Engineer: Which surface of the target does the binder cover?

Analyst: An exposed strand near the N terminus and the largely hydrophobic patch beside it. The target is an rRNA small subunit methyltransferase F RNA-binding PUA-like domain-containing protein from the DPANN group. Every structure and outcome here is a prediction, with no measured affinity behind it.

Engineer: The target sequence is: MGSMMQSLKILNKKEIKKISALLKRQFGFEKSLGYVFLMNNKSRIFLITGAISGIDMANLRINSLGLYFGEISSSQIRLSIEGSQLIGKDSKNIIELDEKEAKEWLGGIDISKKIDSRGFVLLRHKRDFLGCGKAVDNKILNYVPKNRRLRASS

The starting 90-residue minibinder is: MKFILTIKKDGKTVEEKEFTSLKELLKAISKGDYGEPKTVTVKVVSDGKKDKSARLTISYEGDSLIARYENLDKKTLTKILFAFLSISPR

The two are predicted to dock like this:
């Protein structure tokens, strides 16, 4: 009965180094992340802390599987909103959005913006990181997942 | 509700223990000795009906450490994983 069985890979150092190389290449992020990396069968990466004793964890109220960090596709990583927030302060390839652009972005709309950058960029409004998009010509393509989009967008 | 912890080494059961609380299960996992690769299995057995027992197995599949689970909520899964990983060899 394989359809009800689910699996998570607990990434080793070699696998984490591959993800770090993607973060460096795509976003200029070079700091070490002190988390345990989990990957599901859809190549989504989740982070949990590796420095807490088991007794402390037995008393915590945990409602989700760690921090959803991003999704691996081929030789690229697309960060979640939370993933961009985790690494954004120490990253490059950041595009500033105004308030209207940020609302459209979170609503699932591509951003029309003249940008010299190509490939994945991090999006920021004021001090808030809003995920990542792909800069192509005069557009930043939207990858905000449908279940994370604001409903009021057109 | 019962939790059955089974620890295997080289395909042989080296420990099997039953707990009536998640807290005591997590404590036992966090104090275990996993110096060598072992397979850790947790079964959750509900009173009255046993048709859908929850199960989690943590083991090496080649060089990869894999958690396989069935009928287990994410909250309980995360607690068990963290208890196991907090004492695992680096």
């Amino acid at each position: 009965m394989g359809s009800m069985m689910q699996s998570l890979k607990i990434l080793n150092k070699k696998e984490i180094k591959k993800i770090s190389a993607l973060l460096k290449r795509q976003f200029g992020f070079e700091k070490s992340l002190g988390y345990v990396f989990l990957m599901n069968n859809k190549s989504r990466i989740f982070l949990i802390t590796g420095a807490i004793s088991g007794i402390d964890m037995a008393n915590l109220r945990i409602n989700s599987l760690g921090l959803y960090f991003g999704e691996i596709s081929s030789s690229q990583i697309r960060l979640s909103i939370e993933g961009s927030q985790l690494i954004g302060k120490d990253s490059k390839n950041i595009i500033e959005l105004d308030e209207k652009e940020a609302k459209e972005w979170l609503g699932g709309i591509d951003i029309s913006k003249k940008i010299d950058s190509r490939g994945f960029v991090l999006l920021r409004h004021k001090r808030d990181f809003l995920g990542c998009g792909k800069a192509v010509d005069n557009k930043i393509l939207n990858y905000v997942p449908k279940n994370r989009r604001l409903r009021a967008s057109s | 509700m019962k939790f059955i912890l089974t620890i295997k080494k080289d395909g042989k059961t080296v420990e099997e223990k039953e707990f009536t609380s998640l807290k005591e299960l997590l404590k036992a996992i966090s104090k275990g000795d996993y110096g060598e690769p072992k397979t850790v299995t947790v079964k959750v057995v509900s009173d009255g009906k046993k048709d859908k027992s929850a199960r989690l197995t943590i083991s090496y599949e080649g060089d990869s450490l894999i958690a396989r689970y069935e009928n287990l909520d994410k909250k309980t899964l995360t607690k068990i994983l963290f208890a196991f990983l907090s004492i695992s060899p680096r």

How do they meet?

Analyst: The binder's fifth strand pairs with the target's strand, with backbone hydrogen bonds from Leu65, Ala67 and Tyr69 to target Ile10, Leu8 and Gln6, respectively. Its second helix covers the patch.

Engineer: The first round is D63L+I66V+A67L. What happens?

Analyst: It ranks far worse. Binder Ile66 originally rests against target Lys9, beside Ala67 in the strand pairing. The variant has no reliable pose, so its contacts cannot explain the drop.

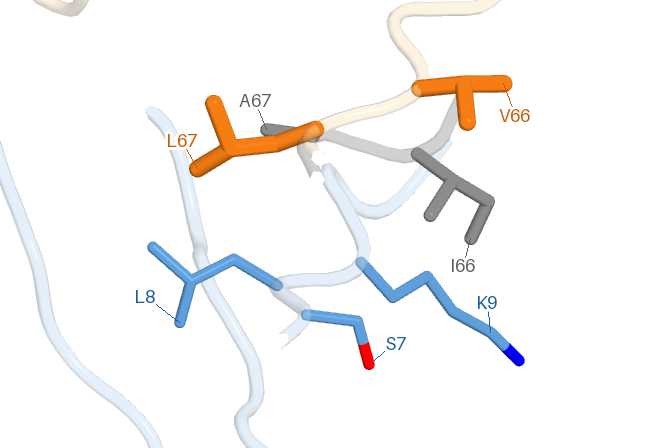
A67L and I66V overlaid on the earlier pose near target Ser7, Leu8 and Lys9, with old side chains gray, new ones orange and target residues blue. Only one of the repeated predictions is pictured each time, with dashes for its possible hydrogen bonds; the description keeps to bonds found in a majority of the models.

Engineer: What about K74I+K75S+L81V, in the second helix?

Analyst: That is expected to hurt badly. Binder Lys75 lies against target Ile62, and Leu81 grazes the hydrophobic patch. Shortening both might remove packing, but no dependable pose emerges to show it.

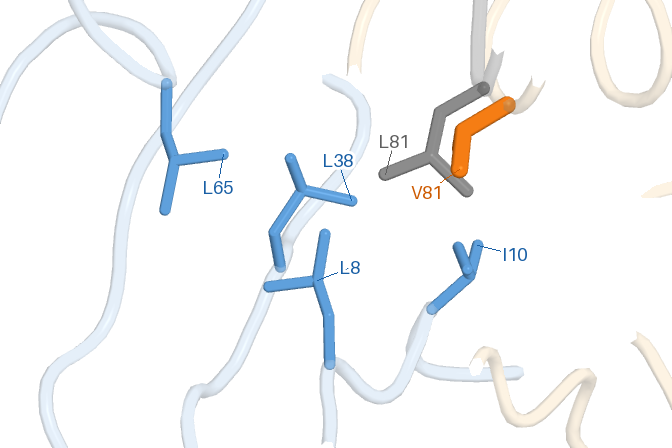
L81V with target Leu8, Ile10, Leu38 and Leu65.

Engineer: And D63P+K75V+L77Q+K79M?

Analyst: Binding is predicted to be severely impaired, and the placement becomes uncertain. The set removes binder Lys75 and puts polar glutamine where Leu77 brushes target Leu8, but neither can be singled out.

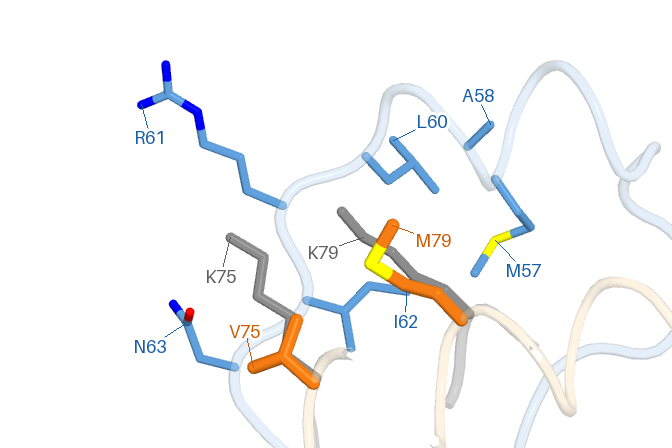
K75V and K79M overlaid on the earlier pose near target Met57, Leu60 and Ile62.

Engineer: How does Y69F+T78Q+L81V+S86A fare?

Analyst: It is computed to be highly unfavorable. In the starting design, binder Tyr69 lies along target Gln6 to Leu8, and Thr78 hydrogen-bonds to the backbone of target Ser64. What replaces these contacts is unresolved.

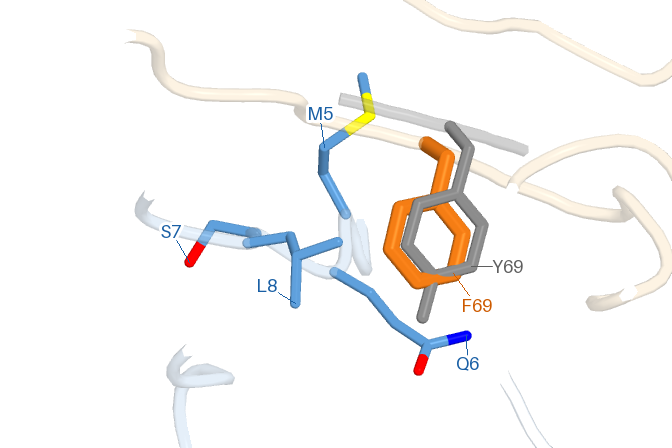
Y69F with target Gln6, Ser7 and Leu8.

Engineer: Next is K79W+L81V.

Analyst: This pair is predicted to improve binding and becomes the best design so far. Binder Lys79 only skims target Met57, Leu60 and Ile62, whereas tryptophan packs against them, plausibly because its broad ring suits nonpolar neighbors. Binder Val81 settles on target Ile10, while Phe82 leaves target Met57. The two mutations share the credit.

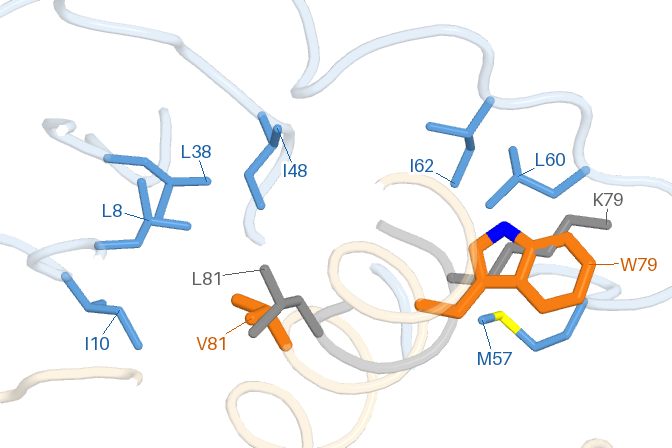
K79W and L81V with target Ile10, Met57, Leu60 and Ile62.

Engineer: Building on that, what does R68H+E70W do in the fifth strand?

Analyst: It ranks worse. Binder His68 trades arginine's packing on target Ser7 for a hydrogen bond, and Trp70 reaches target Ser3 as well as Met5. Binder Tyr69 loses touch with target Ser7, so the gains may come at the cost of fit along the strand.

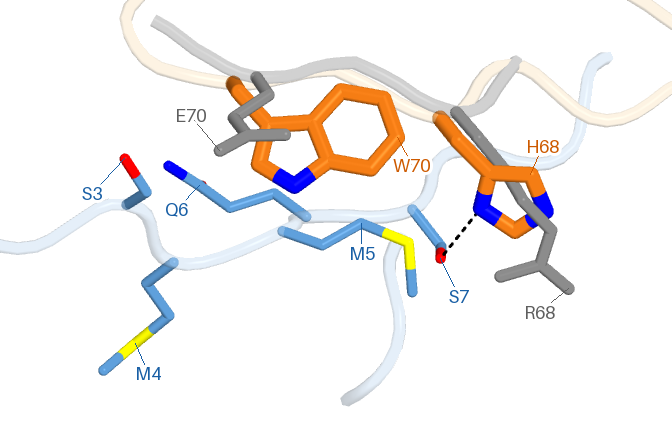
R68H and E70W with target Ser3, Met5 and Ser7.

Engineer: What of I66L+A67T?

Analyst: Expect a much weaker binder, with no trustworthy pose. Both positions run alongside target Leu8 and Lys9. Threonine's hydroxyl may suit the nonpolar surroundings poorly, though I66L could equally be responsible.

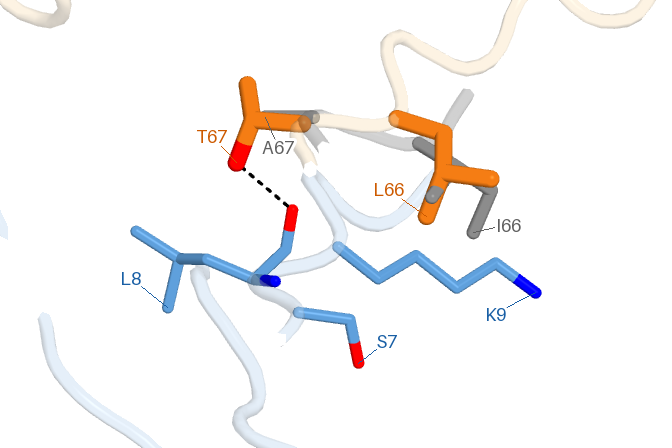
A67T and I66L with target Ser7, Leu8 and Lys9.

Engineer: And E70D+K74V?

Analyst: They are expected to hurt considerably. Binder Glu70 packs against target Met5, but the shorter aspartate only grazes it, and binder Arg68 loses that residue too. Val74 gives up lysine's faint contact with target Leu65. Reduced reach is a plausible cause.

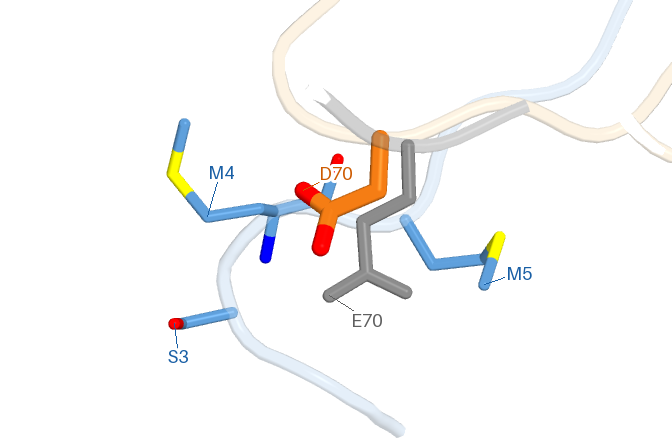
E70D with target Ser3, Met4 and Met5.

Engineer: How about K52Y+K74M+A83L?

Analyst: It ranks much worse. Binder Tyr52 and Leu83 find no stable partner, Met74 merely brushes target Leu8 instead of Leu65, and Trp79 loses target Leu60. The added hydrophobic groups find little to cover, though that hardly explains so large a drop.

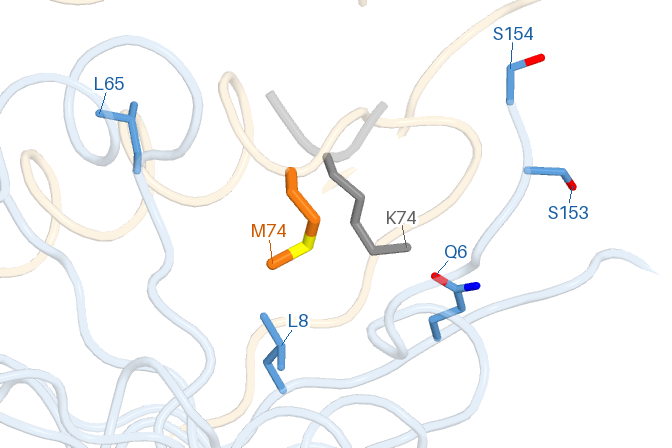
K74M with target Leu8 and Leu65.

Engineer: What follows from I58A+F82A?

Analyst: Binding is predicted to suffer greatly, and no convincing pose remains. Binder Phe82 rests on target Ile48, and Ile58, in the fourth strand, lightly touches target Ile10. Two alanines could leave gaps at the interface or in the binder's own core.

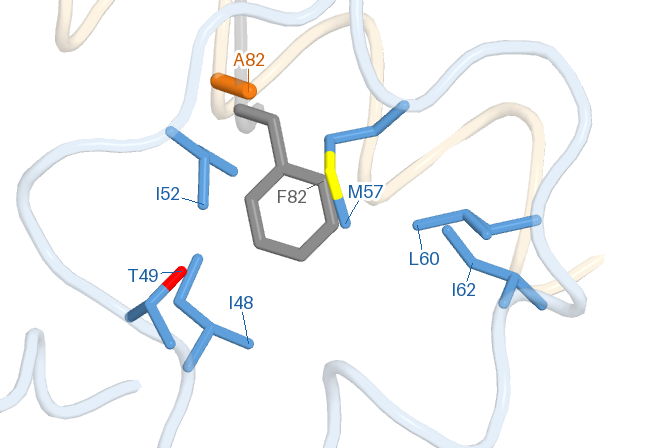
F82A with target Ile48, Ile52 and Met57.

Engineer: Then A67V+N71D+K75D?

Analyst: The combination is computed to be strongly unfavorable. Beforehand, binder Asn71 hydrogen-bonds to target Ser3 and Lys75 leans on target Ile62. Aspartate is a poor substitute for lysine's long aliphatic stem, but without a credible pose the blame stays open.

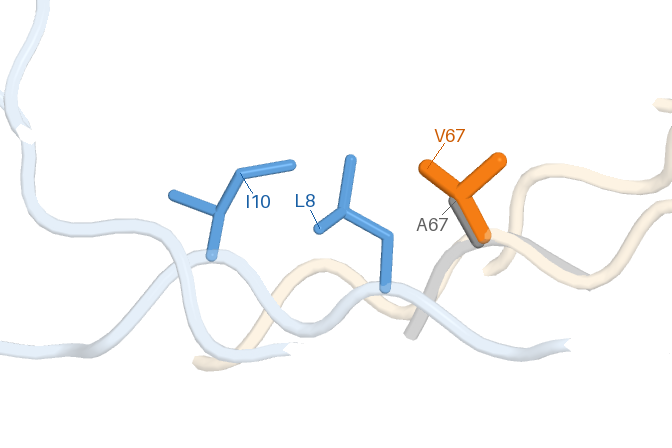
A67V with target Leu8 and Ile10.

Engineer: What does D63E+A67M+E70Y+L77Y give?

Analyst: A far weaker binder is expected, with no settled position on the target. Larger side chains replace binder Ala67 and Leu77, near target Leu8, and Glu70, on target Met5. Crowding is possible but unconfirmed.

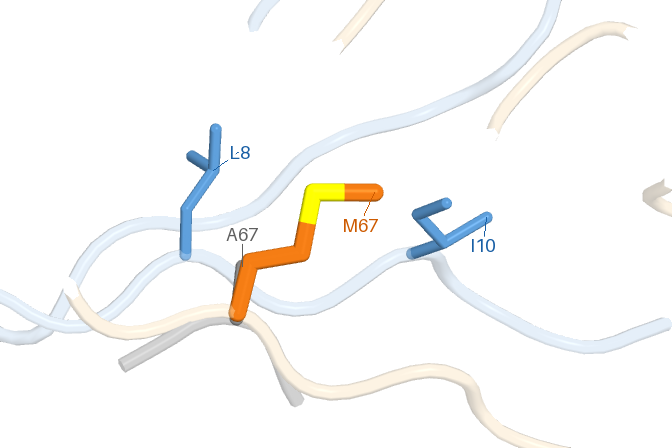
A67M with target Leu8 and Ile10.

Engineer: And K52R+R68K+K74I+L77A?

Analyst: That ranks far worse. Binder Lys68 keeps target Met5 but lacks arginine's contact with Ser7, Ala77 only grazes target Leu8, and Leu85 lets go of target Val36. Binder Ile74 gains target Phe46, apparently too little to compensate.

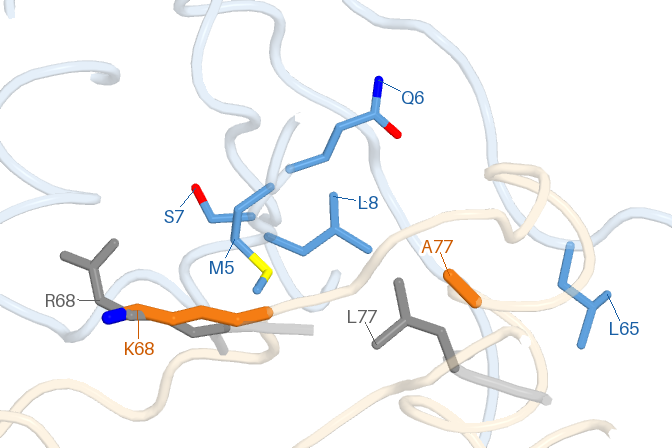
R68K and L77A with target Met5, Ser7 and Leu8.

Engineer: How does L65F+A67L+L85V come out?

Analyst: It is predicted to impair binding sharply. The pose shifts, yet the backbone bonds to target Leu8 and Ile10 survive, and binder Val85 still meets target Val36. Binder Leu67 even gains target Ile10, Val81 gains Leu38, and Ser64 hydrogen-bonds to Asn12. The contacts do not explain this result.

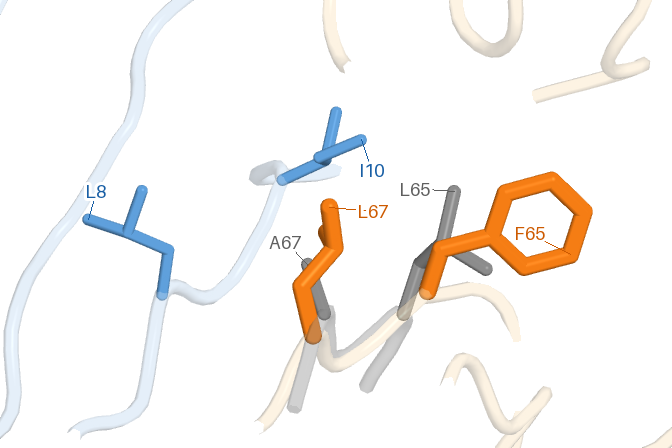
A67L and L65F with target Leu8 and Ile10.

Engineer: What about K52E+V81F?

Analyst: This is expected to hurt a great deal, leaving the pose uncertain. Binder Val81 fits against target Ile10, where a phenyl ring may be too bulky. The charge reversal at binder position 52, near target Met1, could also contribute.

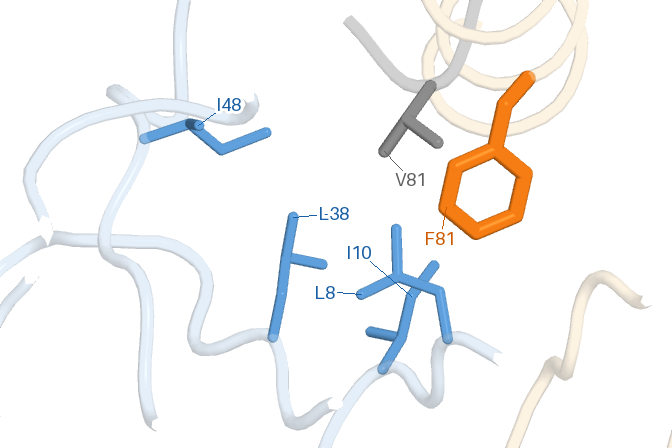
V81F with target Leu8, Ile10, Leu38 and Ile48.

Engineer: Next comes R55Q+A67V+L77F.

Analyst: It ranks better and is now the best design so far. Binder Val67 keeps its backbone bond and adds packing on target Leu8 and Ile10, as suits a nonpolar residue that favors strands. Binder Phe77 reaches target Leu38, where leucine only brushed Leu8, and Gln55 sits more closely on target Met5. As the pose shifts, binder Tyr69 swaps target Ser7 for Leu65, and Trp79 leaves target Leu60 and Ile62. A67V also appears in an unfavorable set, so context seems to matter.

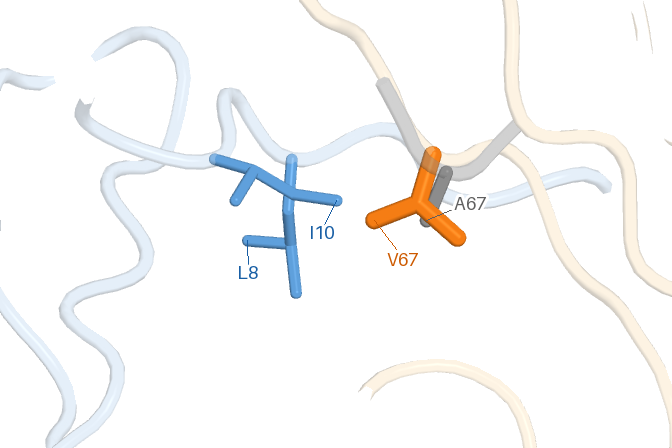
A67V with target Leu8 and Ile10.

Engineer: From there, what does S64N+Y69F do?

Analyst: It is computed to be unfavorable. Binder Asn64 adds a hydrogen bond to target Lys9. Phe69 keeps the backbone pairing but loses tyrosine's other hydrogen bond to target Gln6 and its packing on target Leu65, suggesting that the hydroxyl is useful.

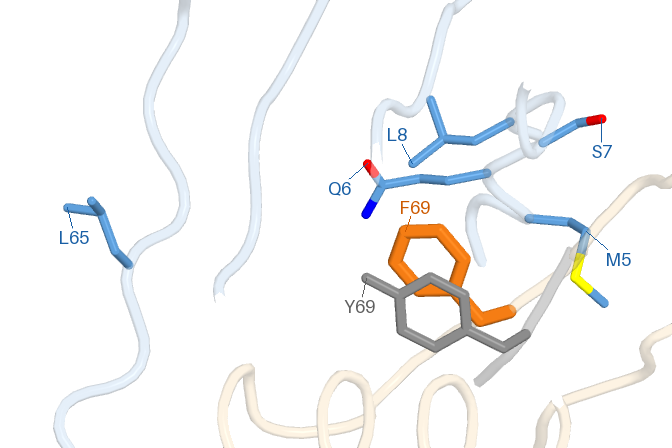
Y69F with target Gln6, Leu8 and Leu65.

Engineer: And S64N+N71D+K74P+F82I?

Analyst: This is expected to be a stronger binder, and it is carried forward. The pose moves again. Binder Asn71 has no steady partner, but Asp71 hydrogen-bonds to target Ser3 and, through its backbone, Ser153. Binder Pro74 exchanges lysine's bond to the target Ile62 backbone for packing on target Leu65 and Ala152, and proline often suits the start of a helix. Binder Asn64 and Ile82 retain target Lys9 and Gly50. Engaging the target's C-terminal tail may explain the gain, though no mutation is isolated.

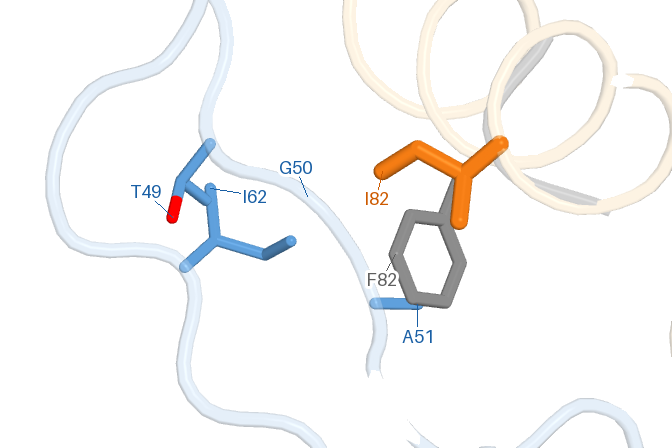
F82I, with the old binder overlaid on the new pose, near target Thr49, Gly50 and Ala51.

Engineer: Which design is best overall?

Analyst: That last one, which ranks far better than the start and has a confidently predicted interface. It carries R55Q+S64N+A67V+N71D+K74P+L77F+K79W+L81V+F82I.

Its sequence is: MKFILTIKKDGKTVEEKEFTSLKELLKAISKGDYGEPKTVTVKVVSDGKKDKSAQLTISYEGDNLIVRYEDLDPKTFTWIVIAFLSISPR

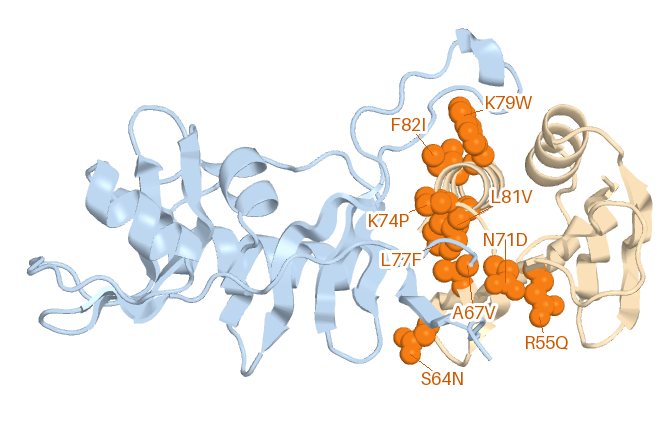
The final complex, with the target pale blue, the binder pale orange and side chains that differ from the start as orange spheres.

Engineer: So what does this target want from a binder?

Analyst: The predictions favor backbone pairing of binder positions 65, 67 and 69 with target Ile10, Leu8 and Gln6, using leucine, a compact valine and tyrosine. Long side chains at binder 68 and 70 cover target Met5, and aspartate at 71 meets target Ser3 and Ser153.

On the binder's helix, they favor mostly nonpolar packing: Pro74 and Lys75 on target Leu65, Phe77 on Leu8, Leu38 and Leu150, Thr78 and Val81 on Ile48, Ile82 on Gly50, and Leu85 on Ile10 and Val36. Binder Trp79 stays but is no longer a main contact.

The predictions argue against side chains larger than valine at binder 67, a ring at 81, shortening 68 or 70, and replacing Tyr69 or Lys75. Since all of these come with other mutations, each caution is an inference.